Reshaping a nanobody against a bacterial MPN domain

The surface this nanobody covers is a patch of strands and loops, mixing nonpolar side chains with polar groups, on an MPN domain-containing protein from Eubacterium. Every structure and binding effect described here comes from prediction rather than experiment.

Target sequence: MYREVLCVINFNSKLQPINFNLASIGAINYAIASPREVLKSAILLNAANMMILHNHPSNILEPSKEDIKTTAKMIDICNLMDIPLLDHIIVGPEKGRYFSMRDKKLVDFRKSSAYSTA

Starting nanobody: QVQLVESGGGLVQAGGSLRLSCAASGFTFSTAIMHWYRQAPGKEREWVAAISPSSGYTHYADSVKGRFTISRDNAKNTVYLQMNSLKPEDTAVYYCNVTRLDLESFQPDYWGQGTQVTVSS

Computed backbone of the complex, before any changes:
Amino acid sequence: MYREVLCVINFNSKLQPINFNLASIGAINYAIASPREVLKSAILLNAANMMILHNHPSNILEPSKEDIKTTAKMIDICNLMDIPLLDHIIVGPEKGRYFSMRDKKLVDFRKSSAYSTA
Amino acid sequence: QVQLVESGGGLVQAGGSLRLSCAASGFTFSTAIMHWYRQAPGKEREWVAAISPSSGYTHYADSVKGRFTISRDNAKNTVYLQMNSLKPEDTAVYYCNVTRLDLESFQPDYWGQGTQVTVSS
Repeated sequence: MYREVLCVINFNSKLQPINFNLASIGAINYAIASPREVLKSAILLNAANMMILHNHPSNILEPSKEDIKTTAKMIDICNLMDIPLLDHIIVGPEKGRYFSMRDKKLVDFRKSSAYSTA
Repeated sequence: QVQLVESGGGLVQAGGSLRLSCAASGFTFSTAIMHWYRQAPGKEREWVAAISPSSGYTHYADSVKGRFTISRDNAKNTVYLQMNSLKPEDTAVYYCNVTRLDLESFQPDYWGQGTQVTVSS
């Protein structure tokens, strides 16, 4: 696959995928700019959580500054809607290589506690 | 070809502990969501626990919360289920299962032979 592709994966509470939504073909940063469209699918499917999976055809897996900024914004919006974004995973053409924004602690995916316990 | 091989089951007294292992091959383990299921005789297969690729997110069935812990070792392509405070109701064949996060392939469910856990009262 030679273009950047972003997929939003909706999960039930058991981390079983409900669907894979193709959210963008081409310029990936442009596609995440619309949280409304991402959340519309999750709400209609009664998703419990989401993940973002996207590829870098270059096999340079580190996220851009815009990827990080957009992911942080999406985390906040998803937590407000009580459909947490669990991770943003970047893959390349080489199998077995991946970059997890949660694992690398680039953004705080744990903000959902503000709305679950209060 | 996907292979999932469960081990570590056995007979244990109520209140005891067991650690199950699942050795995985034939797919990219490091980006996969791993699950444990169990099936008692005459019952439907029941989901038990799940773990994200990074191990940063885990989730458990209500019946096992606080007693069971799922973990993974990506270097060994292995997922574990630590089972503490076992009850006779936990008696079942335990299976691991995989959800692959692969943009380019669809894969059907695969189930191994499982490992028997028997908890005597």

Residues are numbered sequentially along each chain, not by an antibody scheme. At the outset, the binder's CDR1 loop reaches the target's G96 and Y98, CDR1 and CDR2 gather around its L15, and CDR3 extends to its P17 and L53. Each design adds a binder mutation to the reference, meaning the best design so far, and is compared with it.

1. Problem: Is H59→V in CDR2 predicted to be harmful or helpful to the complex? Solution: Helpful, by a large margin. The histidine touches the target's S13 and hydrogen bonds to its backbone, whereas valine lies against the target's K14 and L15. A compact nonpolar group beside leucine and the hydrocarbon stem of lysine is probably worth more than that bond, which competes with water. This design becomes the reference.

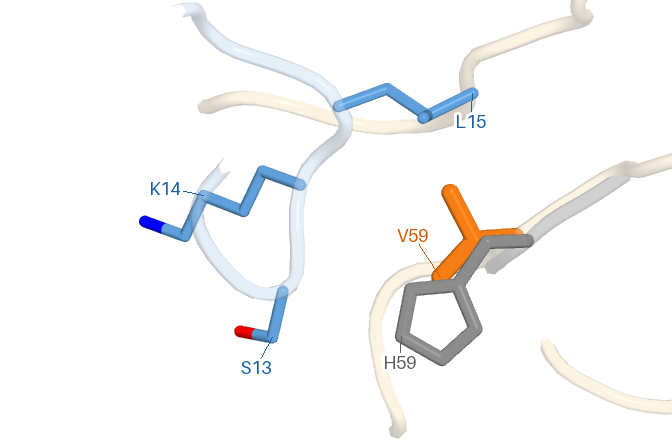
H59→V beside the target's S13, K14 and L15, with the old side chain gray, the new one orange and target residues blue. Each close-up shows one of several predicted models, with close polar atoms joined by dashes; a bond that most other predictions lack is treated as absent in the text.

2. Problem: Does F106→M in CDR3 reduce the binder's predicted affinity? Solution: No, it leaves it about as it is. Phenylalanine rests against the target's F20, while the flexible methionine finds no lasting partner. That ring contact seems to contribute little, and the reference stands.

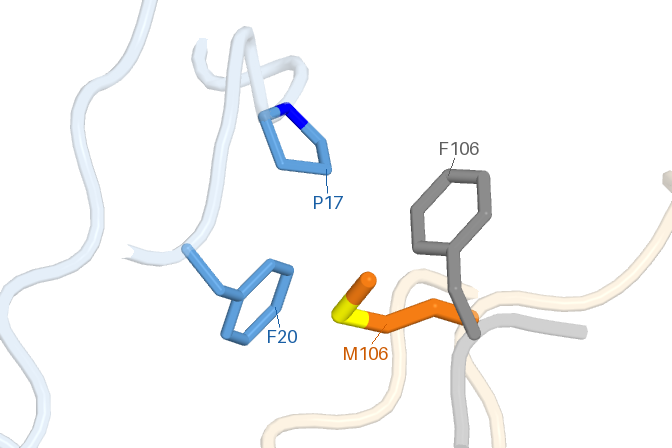
F106→M, shown with the target's P17 and F20.

3. Problem: Could I51→M in CDR2 give the binder a tighter hold? Solution: No, the modelled hold stays similar. Both side chains only graze the target's L15, so exchanging one nonpolar shape for another has little to act on. I51 stays.

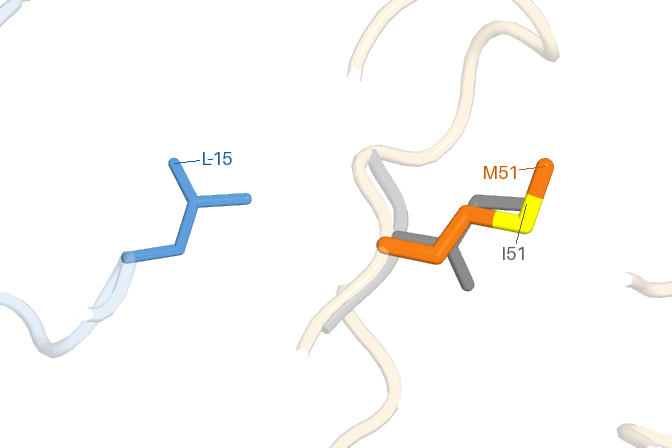
I51→M near the target's L15.

4. Problem: Is the S30→Q variant, altered in CDR1, expected to bind less or more avidly than the reference? Solution: About equally avidly. Serine and the longer glutamine both lean on the target's Y98. The binder's L103 also picks up the target's C7, with no evident benefit, and the mutation is set aside.

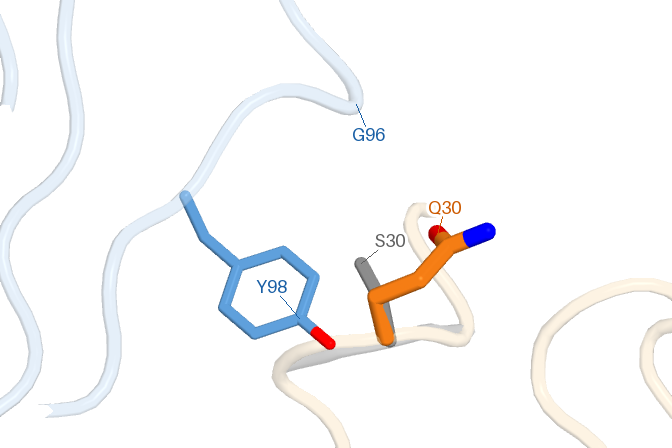
S30→Q with the target's G96 and Y98.

5. Problem: Is T28→N in CDR1 worth making? Solution: Not for binding; no real change is expected. Threonine and asparagine each just brush the target's G96, suggesting a peripheral spot where either small polar residue will do. T28 remains.

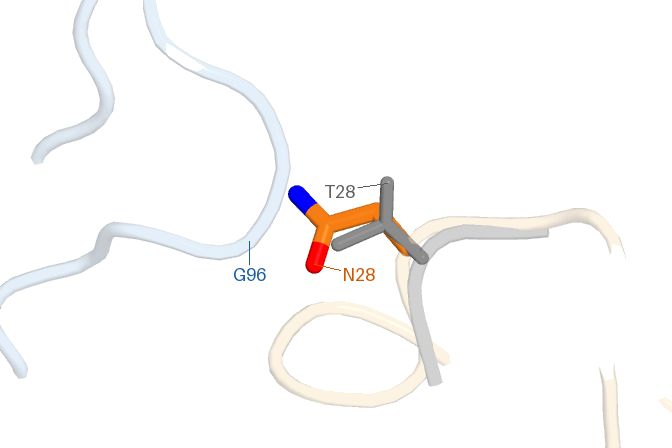
T28→N next to the target's G96.

6. Problem: In the model, does F106→L in CDR3 harm or help the complex? Solution: Neither; it is roughly neutral. Leucine keeps the contact with the target's F20 and adds P17. Elsewhere, the binder's H35 gains a hydrogen bond to the backbone of the target's L15 and touches Q16. A richer set of contacts need not mean better predicted binding, and F106 is retained.

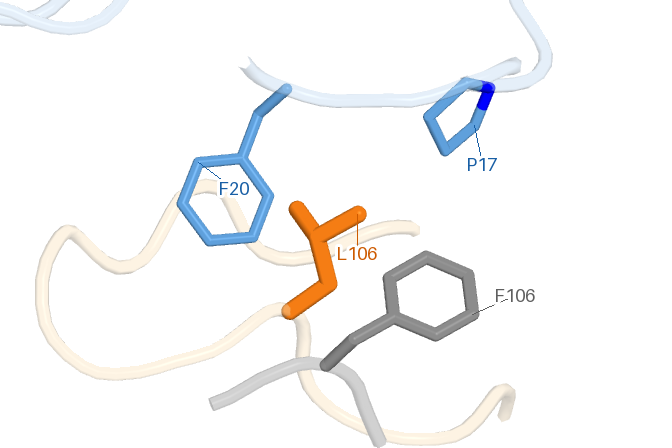
F106→L alongside the target's P17 and F20.

7. Problem: Does S52→H in CDR2 lower the computed affinity? Solution: Yes, it lowers it. Serine only skims the target's L15 and M51, while histidine presses against M51. The binder's P53 loses the target's M51 and I89, and the backbone of its G56 loses a hydrogen bond to the target's R102. New contacts, from binder S55 to R102 and binder L101 to M51, do not compensate. The bulky ring probably displaces the loop, so S52 stays.

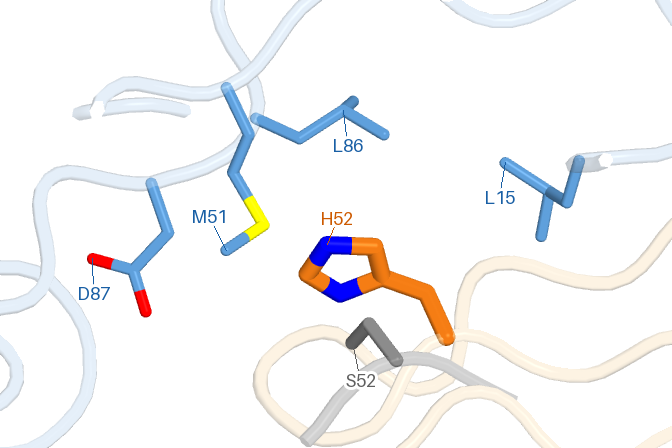
S52→H among the target's L15, M51, L86 and D87.

8. Problem: Could S54→L in CDR2 tighten the binder's grip? Solution: Yes, a tighter grip is predicted. Serine sits at the fringe of the target's D87, S100, R102 and D103, whereas leucine reaches the target's Y98. The binder's Y57 also gains the target's A114, and its L103 gains C7, although G56 gives up its backbone bond to R102. Covering part of an aromatic ring with a nonpolar side chain plausibly explains the gain. This design, carrying V59 and L54, is now the reference.

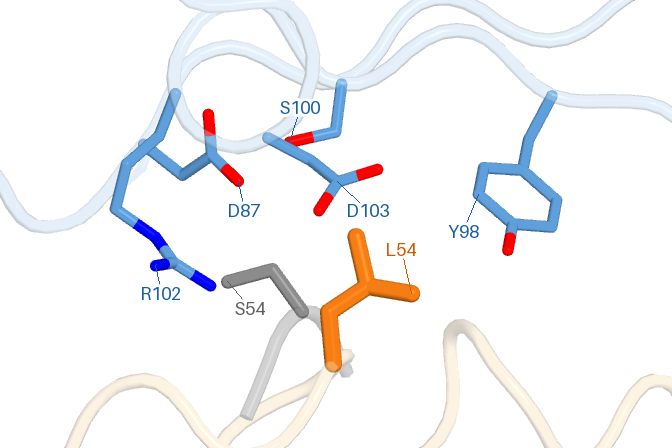
S54→L with the target's D87, Y98, S100, R102 and D103.

9. Problem: Should we expect the Y57→R variant, altered in CDR2, to bind less or more avidly than the reference? Solution: Less avidly. Tyrosine nestles among the target's L15, L86, A114 and Y115; of these, arginine keeps only L86. The binder's L101 gains the target's M51, but a flexible, charged chain seems a poor substitute for a broad ring in these largely nonpolar surroundings. The mutation is dropped.

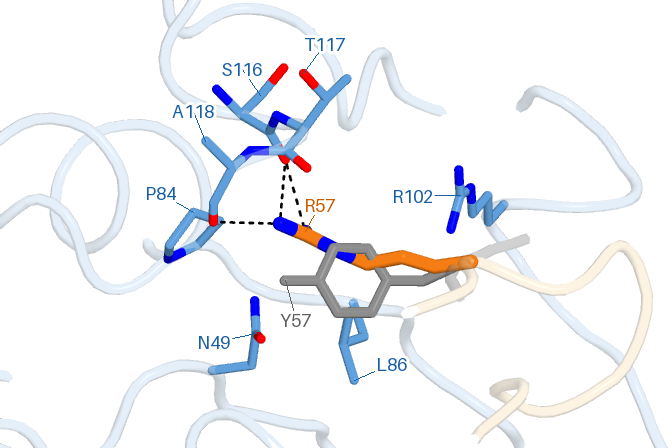
Y57→R amid target residues including N49, L86 and R102.

10. Problem: How about Y57→D at the same position? Solution: Probably not worthwhile; binding is predicted to fall. Aspartate forms a salt bridge with the target's R102, and binder L101 again meets the target's M51, but all the tyrosine's packing disappears. An ion pair must pay for stripping water from its charges, and this one apparently cannot replace the ring. Y57 stays.

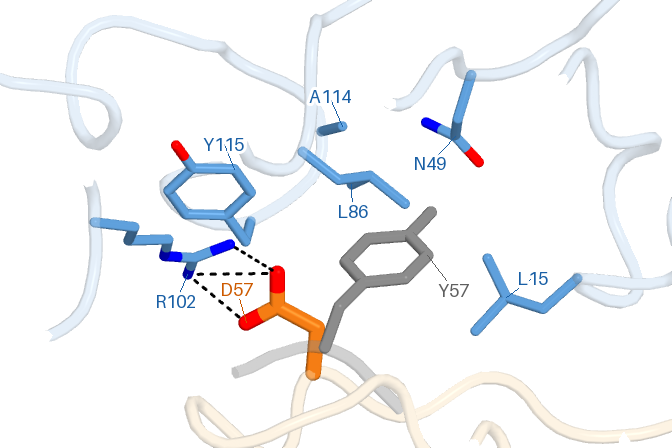
Y57→D with the target's L15, L86, R102, A114 and Y115.

11. Problem: Is T31→S in CDR1 computed to be harmful or helpful? Solution: Harmful, and strongly so. Serine still touches the target's Y98, as threonine does, while the binder's Y57 loses the target's A114 and its L54 gains D103. Threonine's extra methyl group may help seat the loop, though these modest contact changes do not explain so large a drop. T31 is kept.

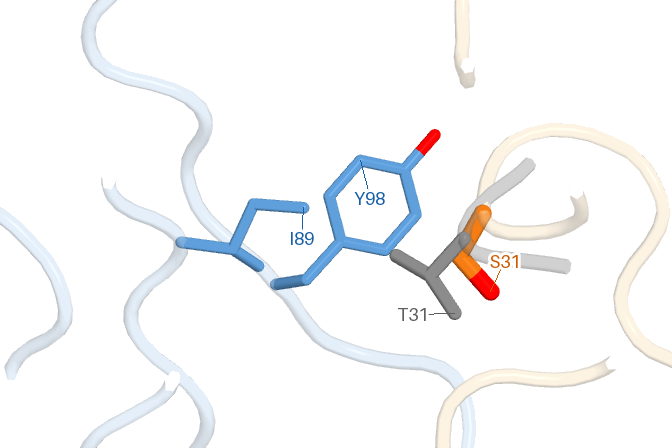
T31→S near the target's I89 and Y98.

12. Problem: Does L103→M in CDR3 weaken predicted binding? Solution: No, it leaves it much the same. Leucine meets the target's C7, L53 and N55; methionine keeps C7 and L53 and trades N55 for V5. This mostly nonpolar patch appears to accept either shape, and the reference is unchanged.

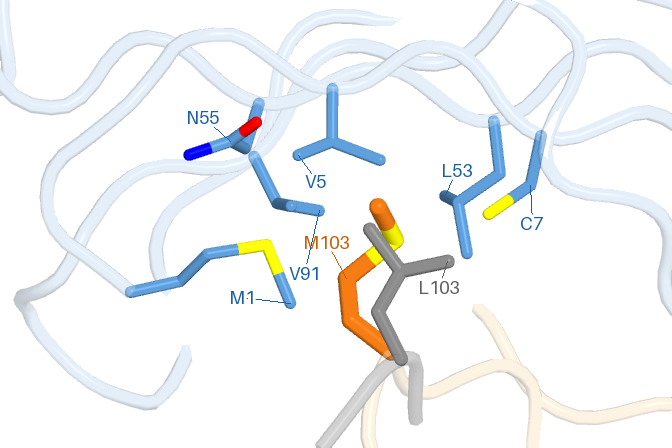
L103→M among target residues including V5, C7, L53 and N55.

13. Problem: Could T31→V in CDR1 secure a firmer hold? Solution: No, the expected hold is similar. Valine preserves the contact with the target's Y98 and adds I89, while binder L54 gains the target's D103. Valine shares threonine's branched shape but lacks its hydroxyl; serine has the hydroxyl without the branch. Together they suggest that shape is what matters here. The reference keeps threonine.

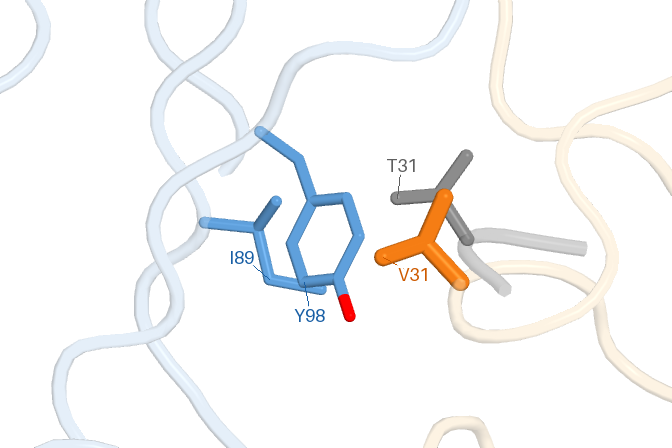
T31→V beside the target's I89 and Y98.

14. Problem: With Y57→E in CDR2, is modelled binding less or more avid than in the reference? Solution: Less avid. Like aspartate, glutamate pairs with the target's R102 and abandons L15, L86, A114 and Y115. Binder P53 also loses the target's I89, and binder L101 swaps I9 for M51. Charges of both signs have fared worse here, which points to the lost ring as the common cause. Y57 remains.

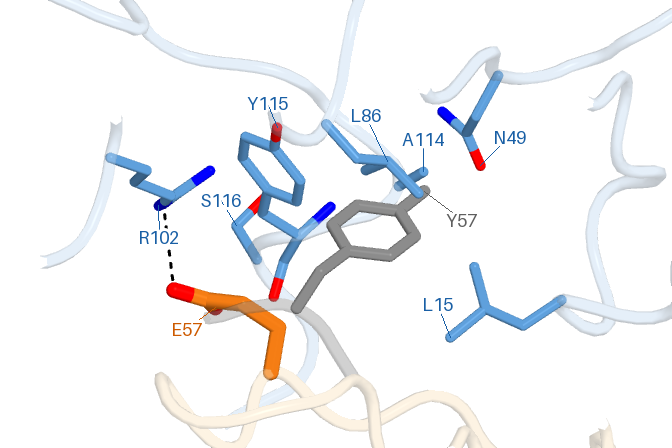
Y57→E with target residues including L15, L86, R102 and Y115.

15. Problem: Is G56→K in CDR2 worth a try? Solution: Probably not; a loss of binding is predicted. Glycine lies just within reach of the target's R102 and Y115, and lysine merely grazes Y115. Binder L101 again shifts from the target's I9 to M51. The direct contacts explain little, but the loop may need glycine's backbone freedom, or the positive charge may be unwelcome near R102. G56 stays.

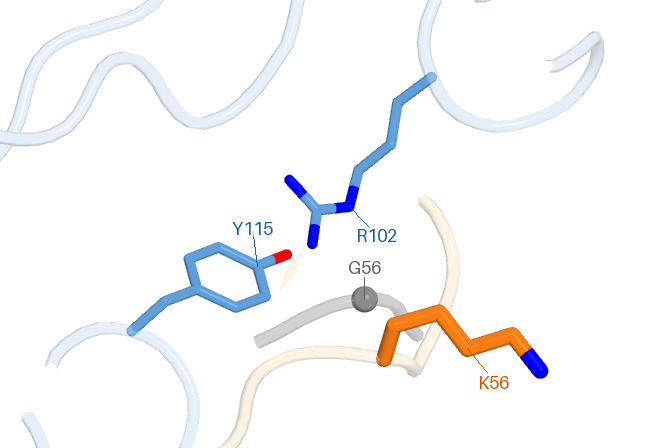
G56→K near the target's R102 and Y115.

16. Problem: Is S30→T in CDR1 likely to harm or help the modelled complex? Solution: Neither; it is close to neutral. Threonine sits against the target's Y98 just as serine and glutamine do, so this position seems tolerant of different polar side chains. The mutation is not carried forward.

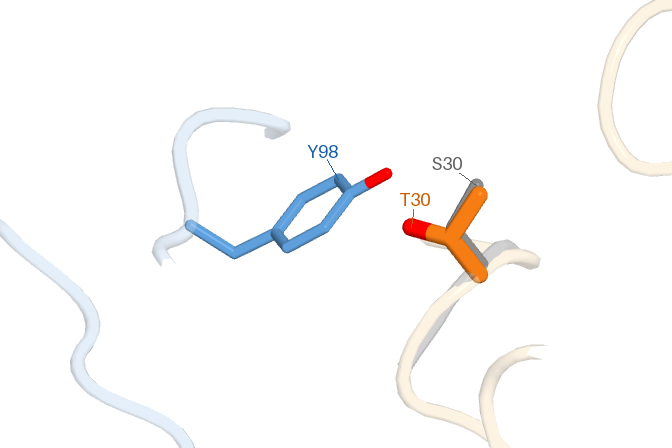
S30→T next to the target's Y98.

17. Problem: Does Q107→F in CDR3 reduce the computed affinity? Solution: No, it raises it. Glutamine has no persistent target partner, whereas phenylalanine settles against the target's I9 and F20, and binder L101 lets go of I9. Over in CDR2, the backbones of P53 and S55 gain hydrogen bonds to the target's R102, and Y57 gains one to its N49. The ring probably helps by covering nonpolar surface, though the distant bonds may contribute too. This design becomes the reference.

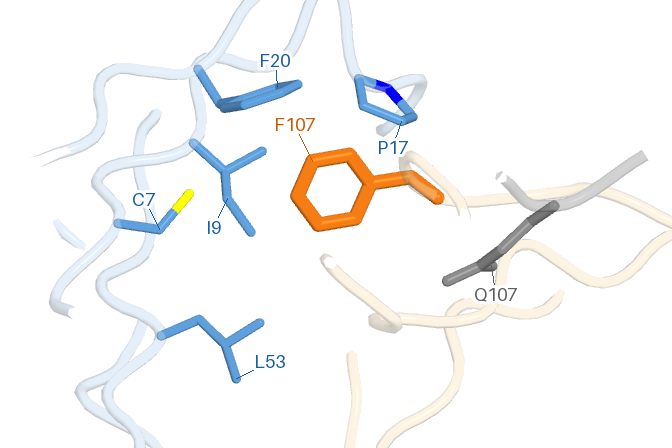
Q107→F, with the old binder laid onto the new pose, among the target's C7, I9, P17, F20 and L53.

The best design overall combines H59→V, S54→L and Q107→F. It is predicted to bind far better than the starting nanobody, and its interface is modelled with confidence.

Final nanobody: QVQLVESGGGLVQAGGSLRLSCAASGFTFSTAIMHWYRQAPGKEREWVAAISPLSGYTVYADSVKGRFTISRDNAKNTVYLQMNSLKPEDTAVYYCNVTRLDLESFFPDYWGQGTQVTVSS

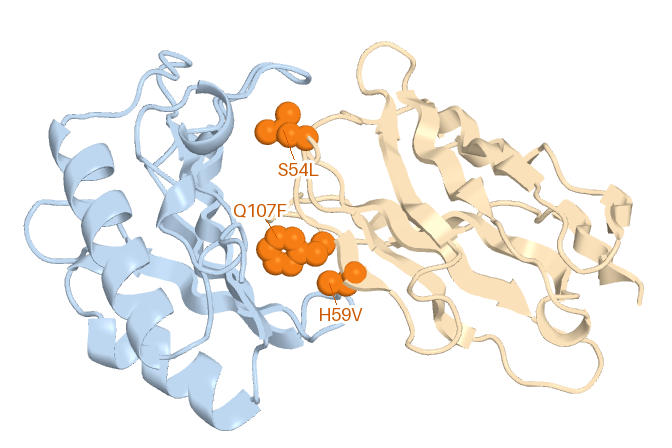
The whole final complex, with the target pale blue, the binder pale orange and the side chains that differ from the start as orange spheres.

So what does this target want? The predictions favor nonpolar side chains at particular spots: a compact one at binder position 59 against the target's K14 and L15, leucine at 54 against its Y98, and an aromatic ring at 107 against its I9 and F20. They also favor keeping tyrosine at 57, among the target's L15, L86, A114 and Y115, and a small branched residue, threonine or valine, at 31. The binder's I33, H35, Y37, W47 and A50 engage the target's stretch from F11 to Q16, but were never varied, so their importance is untested.

Binder positions 28, 30, 51, 103 and 106 tolerate the substitutions tried, with no predicted gain. The changes to avoid, according to the predictions, are trimming position 31 to serine, crowding CDR2 with histidine at 52 or lysine at 56, and trading the ring at 57 for a charge, even one that forms a salt bridge.